# Swapping residues in a nanobody against a DUF771 protein

The target was a DUF771 domain-containing protein from Lactobacillaceae, possibly a single domain of it.

Target sequence: MSVLLEILKSATPAERQEAAKMLKPYLTVEEKPQKPLRFLSTKEFKARLPRQKNEAWIRDVLLEREPILKQWVYGLHGGKGVKVRFDPAAVDWVLEHRHEIDWRG

The site was largely helical. It combined the nonpolar and aromatic Ile68, Trp72, Tyr74 and Trp93 with Gln71 and the acidic Glu66, Asp87, Glu96 and Glu100.

The binder was a 126-residue nanobody, which started as: DVQLVESGGGLVQAGGSLRVSCAASGRRARYAPIGWFRQAPGKEREFVAAIRSPRGSTYYADSVKGRFTISRDSAKNTVYLQMNSLKPEDTAVYYCAADTGGGPYAKTSESDYNYWGQGTQVTVSS

Folding the sequences together gives this model.
């Protein structure tokens, strides 16, 4: 760790750029929406479900039973102060597949 | 439970073009984010490109950016990788993979994908 930092401190801008390229495949790339839709809070998402379920059930049960929904859920497990946000496409998916979803619990 | 079948691989001259396809089937396959990876002989499998549903956001490895285009035909549950300006270094087995449980961010690690196709060989001759 410290040896790598010493190398980077003494590296030319070109060498730093090359090191960044080598590290890039090991980093998770965050996508920023180009034309953001209005994202939904968990409360707003809950209000659009075809069944009455609390927010904890949505996060802890629904997303584990239908993990494909996670592709539309931002900030899940993001820590203190990070709000969970839902792309409205998640609602569309739930409504389209509502008869296949296990709503128990 | 997603099944993936690649097709369209073959032999092509350097500078040429080739399109490979990934047909997805099975429960909820229509909406699964799809990534393409490739593995050259003696090398580790590496990320090439990915596409997400429904807005079709696309992501590319630096080595293919500007030359390859990933696209999706949702009606056919098929993802395409259009490969232009091919180089001998693009020679590899190309695999498609599905991410049915990841978050909303682009994934470039093969461990982030939980369903895989069998692969299709692309050979670029000089």
């Amino acid at each position: 760790m410290s040896v790598l930092l010493e190398i980077l401190k003494s590296a030319t801008p070109a060498e730093r750029q090359e090191a960044a390229k080598m590290l890039k495949p090991y980093l998770t790339v965050e996508e920023k929406p180009q034309k953001p839709l209005r994202f939904l809070s968990t409360k707003e998402f809950k209000a659009r479900l075809p069944r009455q379920k609390n927010e904890a059930w949505i996060r802890d049960v629904l997303l584990e039973r239908e993990p494909i929904l996670k592709q539309w859920v931002y900030g899940l497990h993001g820590g203190k102060g990070v709000k969970v946000r839902f792309d409205p496409a998640a609602v569309d998916w739930v409504l389209e597949h509502r008869h296949e979803i296990d709503w128990r619990g | 439970d997603v099944q993936l079948v690649e097709s369209g691989g073959g032999l092509v001259q350097a500078g040429g073009s080739l399109r490979v396809s990934c047909a997805a089937s099975g429960r909820r396959a229509r909406y699964a984010p799809i990534g393409w990876f490739r593995q050259a002989p003696g090398k580790e499998r590496e990320f090439v490109a990915a596409i997400r549903s429904p807005r079709g956001s696309t992501y590319y490895a630096d080595s293919v950016k500007g030359r390859f285009t990933i696209s999706r035909d949702s009606a056919k549950n098929t993802v395409y990788l259009q490969m232009n300006s091919l180089k001998p270094e693009d020679t590899a087995v190309y695999y498609c993979a599905a991410d049915t449980g990841g978050g909303p961010y682009a994934k470039t690690s093969e461990s982030d994908y939980n369903y895989w196709g069998q692969g299709t060989q692309v050979t670029v001759s000089s």

Numbering runs sequentially along each chain, not by an antibody scheme. All structures and changes in binding described here were predicted, not measured. Each variant was made from the best design so far, called the baseline, and compared with it.

## P33N/G102N

The binder's Pro33, in CDR1, rested against target Gln71, while Gly102, in CDR3, shared a backbone hydrogen bond with it. Upon these swaps, the complex was predicted to form far less readily. No reliable binding position emerged. Either asparagine may have disturbed the fit around Gln71.

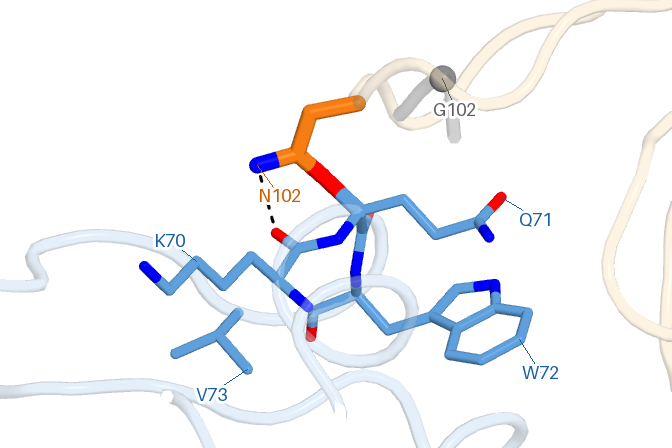
G102N near target Lys70, Gln71, Trp72 and Val73, with the old residue gray, the new one orange and the target's residues blue. Only one of the repeated predictions is pictured each time, with dashes for its possible hydrogen bonds; the text counts only contacts that most of the models share.

## Y31V

Binder Tyr31 lay against target Trp72, Trp93, Glu96 and His97, hydrogen-bonding to Glu96 and, through its backbone, to Gln71. Taken alone, Y31V was expected to bind far less tightly than the baseline. Its placement was uncertain. With the neighboring residues unchanged, valine probably could not replace the ring's broad contact.

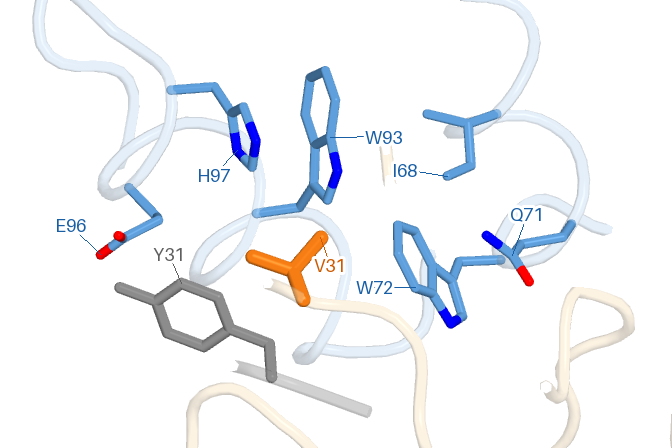
Y31V with target Ile68, Gln71, Trp72, Trp93, Glu96 and His97.

## G102S/T108V

In CDR3, Gly102 bonded to the backbone of target Gln71, whereas Thr108 had no lasting contact. Predicted affinity fell sharply, and the complex was poorly defined. Glycine allows close approaches and unusual backbone angles, making its loss the likelier cause, though neither swap was isolated.

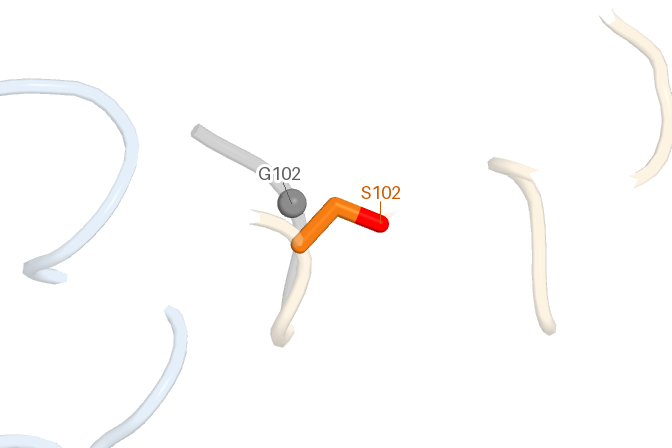
G102S, laid onto the earlier design's pose.

## R28S/T100V

Binder Arg28 formed a salt bridge with target Glu66 and leaned on Ile68 and Trp93. Binder Thr100 shared a backbone hydrogen bond with Ile68. The modelled interaction suffered badly, with no dependable arrangement. Serine may have been too small to cover the nonpolar patch, although T100V could have contributed.

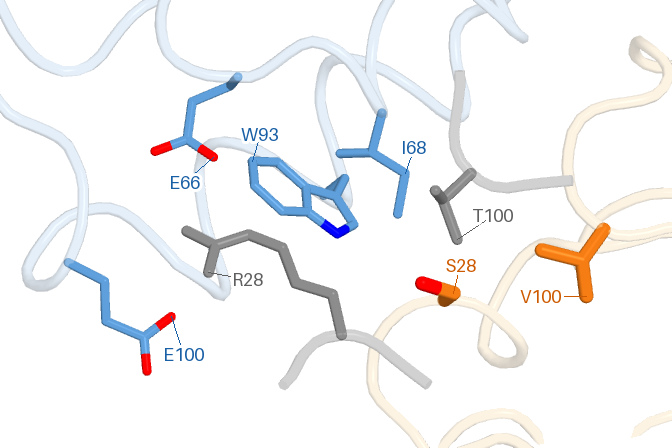
R28S/T100V with target Glu66, Ile68, Trp93 and Glu100.

## R28Y/Y31V

In CDR1, Arg28 reached target Glu66, Ile68 and Trp93, while Tyr31 engaged Gln71, Trp72, Trp93, Glu96 and His97. This variant was predicted to be a far better binder and became the baseline.

The nanobody shifted on the target. Tyr28 lay against Ile68 and Trp93, while Val31 nestled among Ile68, Trp72 and Trp93 and kept the backbone bond to Gln71. Binder Arg27 also gained contact with Trp93.

Better burial of this nonpolar patch plausibly outweighed the lost polar bonds. Since Y31V alone had been harmful, valine apparently needed the ring at position 28. R28Y was never tried alone, so its separate effect remained unknown.

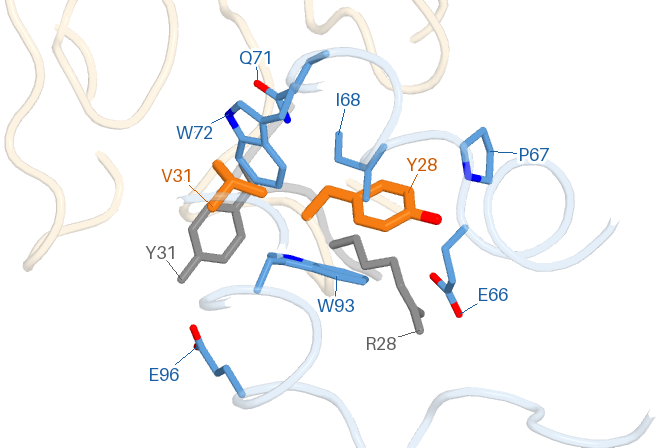
R28Y/Y31V with target Glu66, Ile68, Gln71, Trp72 and Trp93.

## Y105G/A106E

In CDR3, Tyr105 touched target Tyr74, and Ala106 had no regular partner. Upon these swaps, the complex was predicted to form more readily, and both were carried forward. Neither new residue held a contact, but binder Arg52 regained a hydrogen bond to Tyr74 seen in the starting design. Removing the ring may have made room for it, though the glutamate could also have mattered.

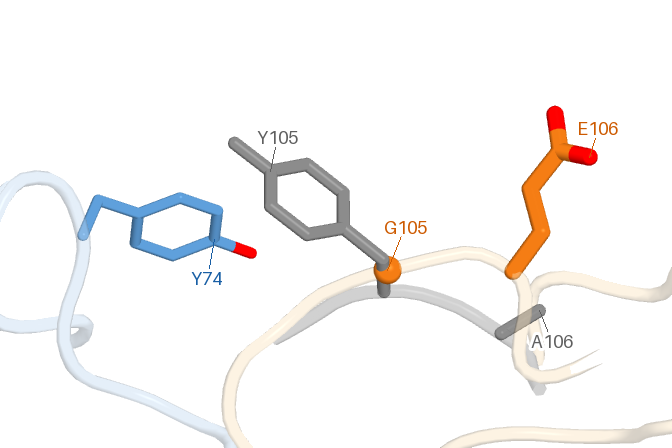
Y105G/A106E with target Tyr74.

## Y28R/V31Y

These swaps restored the original CDR1, replacing the Tyr28 and Val31 that together covered target Ile68, Trp72 and Trp93. The variant was expected to bind far less tightly than the baseline. It could not be placed reliably, supporting the inference that tyrosine at 28 with valine at 31 suited this patch better.

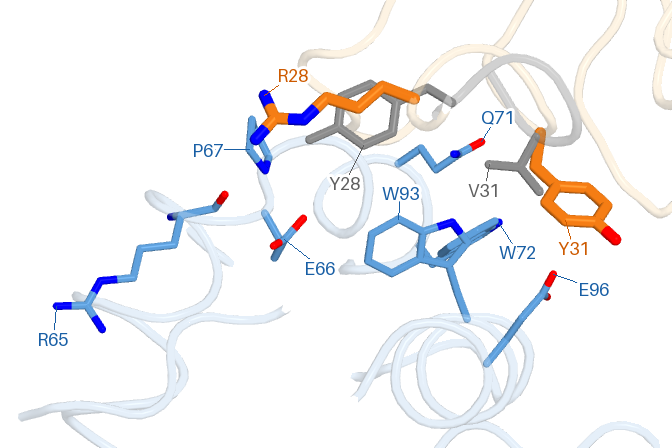
Y28R/V31Y, laid onto the earlier pose, near target Glu66, Gln71, Trp72, Trp93 and Glu96.

## T100S/G103T

Binder Thr100 bonded to the backbone of target Ile68, and Gly103 grazed target Lys70 and Gln71. Computed affinity dropped steeply, leaving no clear binding position. Threonine may have crowded the loop at 103, or serine may have removed useful bulk at 100.

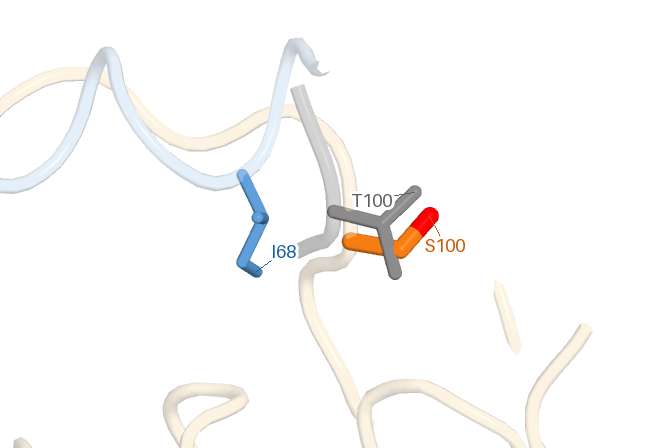
T100S with target Ile68.

## G101P

Binder Gly101 only brushed target Pro67 and Lys70. The predicted interaction suffered severely, and no trustworthy complex emerged. Proline restricts the backbone and lacks an amide hydrogen, so it probably disrupted a CDR3 shape that glycine allowed.

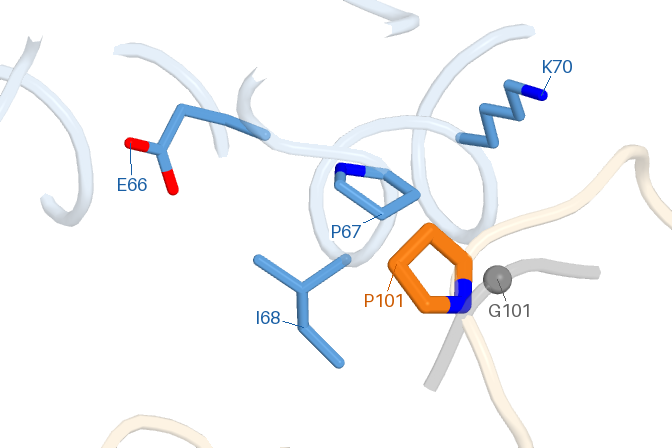
G101P, laid onto the earlier pose, with target Glu66, Pro67, Ile68 and Lys70.

## R55G

Arg55, in CDR2, lay against target Leu37 and formed a salt bridge with Asp87. R55G was predicted to be a poorer binder than the baseline. Glycine kept neither contact, and binder Pro54 lost its contact with target Ala89. Binder Ser53 traded its backbone bond to target Trp72 for packing and another hydrogen bond there, which apparently did not compensate.

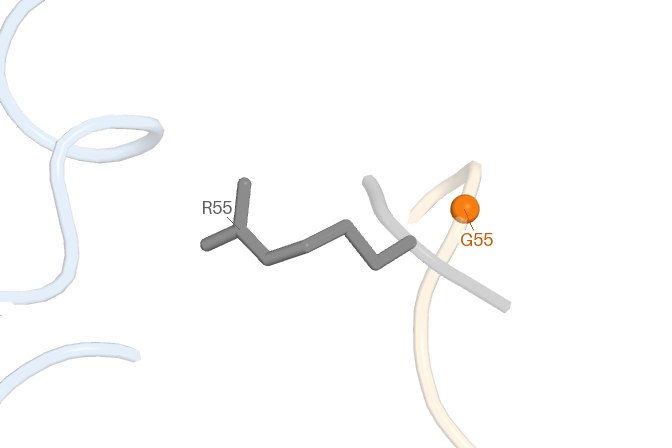
R55G, with the old binder laid onto the new pose.

## R27L/G103D

Binder Arg27 formed salt bridges with target Glu66 and Glu100 and touched Trp93, while binder Gly103 skimmed Lys70 and Gln71. Upon these swaps, the modelled complex formed far less readily. Its geometry was uncertain. Leucine could not pair with the glutamates, and aspartate may have strained CDR3, so either could have been responsible.

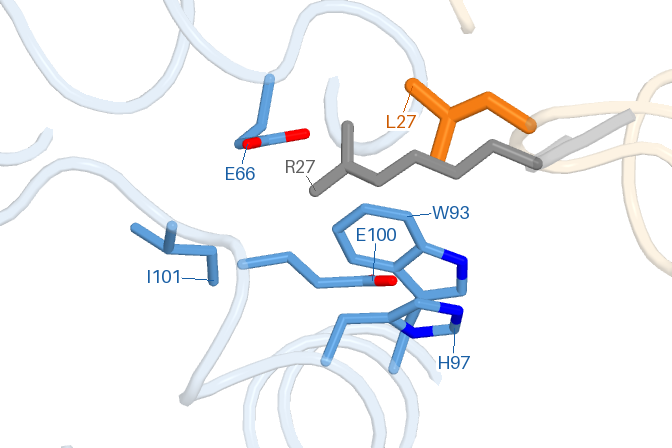
R27L, laid onto the earlier pose, near target Glu66, Trp93, His97 and Glu100.

## T100I

Binder Thr100 still shared its backbone hydrogen bond with target Ile68. Taken alone, T100I was expected to bind more tightly, and it joined the baseline. Ile100 made only glancing contact with target Pro67 and Ile68, and both the backbone bond and the bond from binder Arg52 to target Tyr74 disappeared. The contacts did not explain the gain.

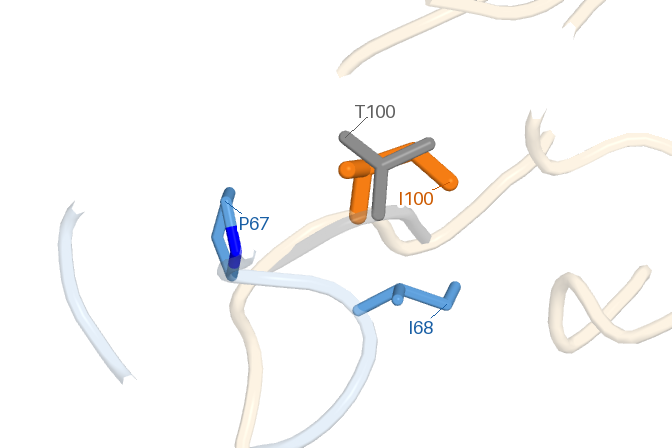
T100I with target Pro67 and Ile68, the old binder laid onto the new pose.

## R27E/R55D

Binder Arg27 paired with target Glu66 and Glu100, while binder Arg55 paired with Asp87 and touched Leu37. Predicted affinity fell far below the baseline's, with no convincing placement. Both swaps put negative charge where the target was already acidic, so repulsion was a likely cause.

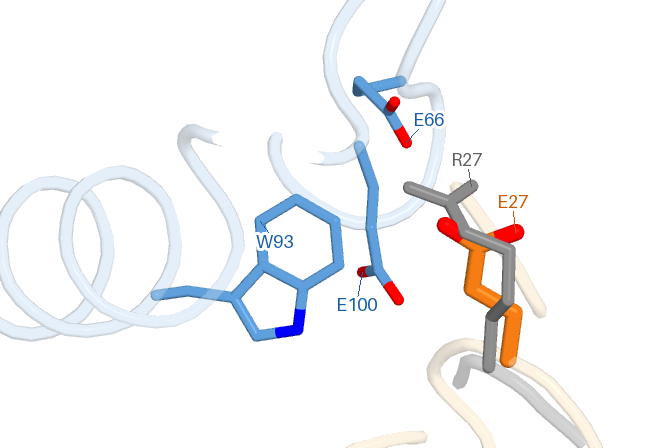
R27E, laid onto the earlier pose, with target Glu66, Trp93 and Glu100.

## G101L

Binder Gly101 remained in faint contact with target Pro67 and Lys70. With leucine there, the computed interaction suffered greatly. Leu101 merely grazed Lys70, although binder Ile100 settled against target Ile68 and binder Arg52 bonded to the backbone of Gln71. These contacts did not account for the loss. As with proline, the loop may have needed glycine's backbone freedom.

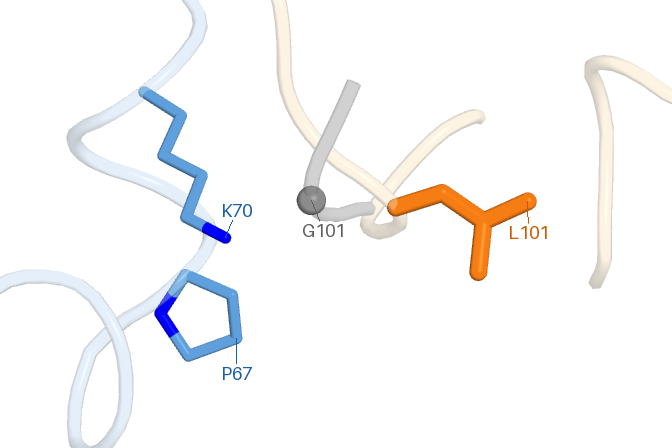
G101L with target Pro67 and Lys70.

## Y28H/G101A

Binder Tyr28 by now hydrogen-bonded to target Glu66 as well as covering Ile68 and Trp93, and binder Gly101 brushed Pro67 and Lys70. The variant was predicted to be a far poorer binder. His28 retained only Ile68, while Ala101 kept glycine's light contacts. Binder Arg27 gained contact with Trp93, and Ile100 with Ile68. The smaller ring, the lost glycine or both may have outweighed those additions.

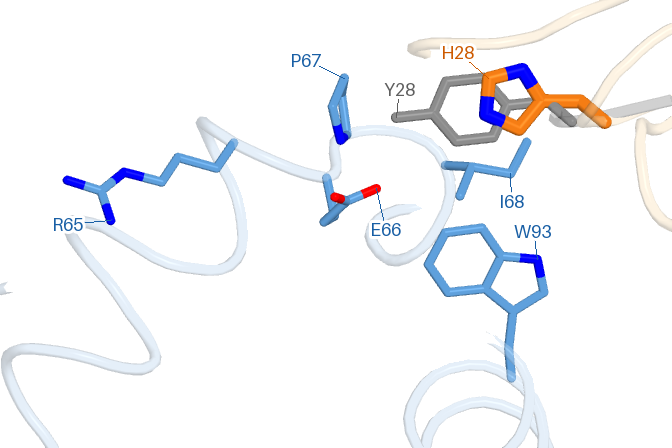
Y28H with target Arg65, Glu66, Pro67, Ile68 and Trp93.

## R27N/G102A

Binder Arg27 bridged target Glu66 and Glu100, and binder Gly102 bonded to the backbone of Gln71. Upon these swaps, the complex was predicted to form far less readily. No credible arrangement was found. Asparagine lacks arginine's charge and reach, and even a methyl group may have crowded position 102, but the effects could not be separated.

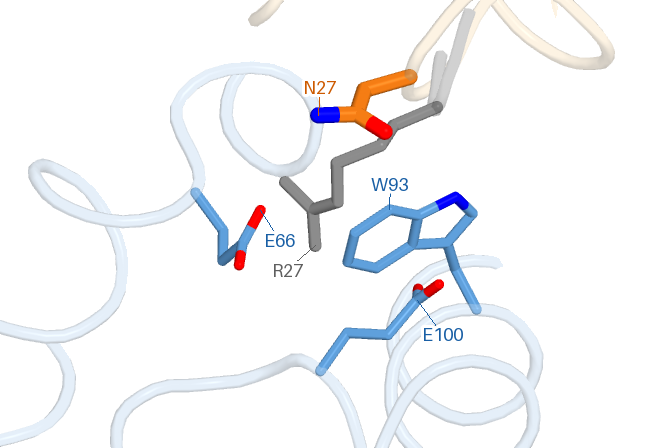
R27N, laid onto the earlier pose, with target Glu66, Trp93 and Glu100.

## P33D/P104A

Binder Pro33 and Pro104 both rested on target Gln71, with Pro104 also meeting Val73 and Tyr74. This variant was expected to bind far less tightly than the baseline. Its position was unresolved. Losing the prolines plausibly cost both packing and loop rigidity.

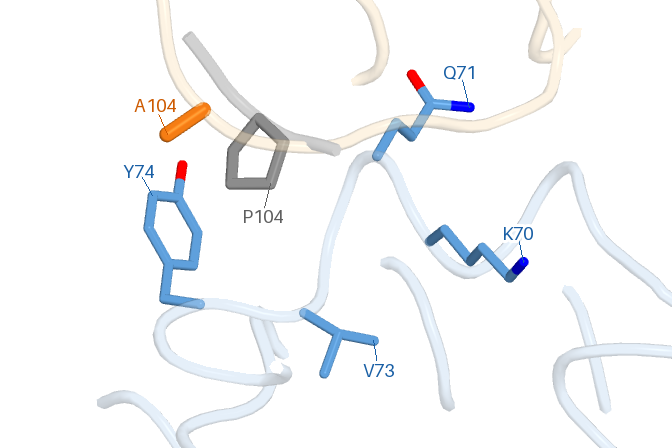
P104A, laid onto the earlier pose, with target Lys70, Gln71, Val73 and Tyr74.

## The resulting design

The best design carried R28Y/Y31V/T100I/Y105G/A106E and was predicted to bind far better than the start, with a confidently modelled interface.

Final sequence: DVQLVESGGGLVQAGGSLRVSCAASGRYARVAPIGWFRQAPGKEREFVAAIRSPRGSTYYADSVKGRFTISRDSAKNTVYLQMNSLKPEDTAVYYCAADIGGGPGEKTSESDYNYWGQGTQVTVSS

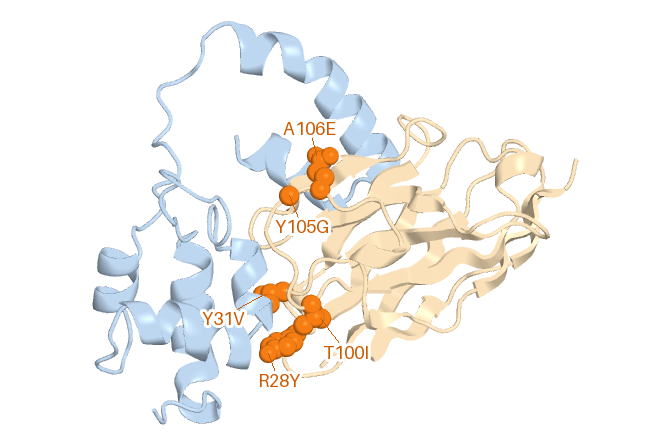
The final complex, with the target pale blue, the binder pale orange and the side chains that differ from the start as orange spheres.

## What this target wants from a binder

The predictions favored covering target Ile68, Trp72 and Trp93 with a matched CDR1 pair: tyrosine at 28, which also bonded to Glu66, and a compact valine at 31. Around that patch, they favored arginine at binder position 27, facing Glu66 and Glu100, and at 55, facing Asp87. Only Arg55 was tested in isolation. Binder Arg30 paired with target Glu96 but was never varied.

In CDR3, they favored isoleucine over threonine at 100, the Gly105/Glu106 pair, and glycines at 101 to 103, with Gly102 bonding to the backbone of target Gln71. The evidence for glycine was direct at 101 and came from paired swaps at 102 and 103, as did the support for keeping binder Pro33 and Pro104 against Gln71.

The predictions argued against removing or reversing the charges at 27 and 55, adding side chains to the glycine stretch, or introducing Val31 without Tyr28 beside it.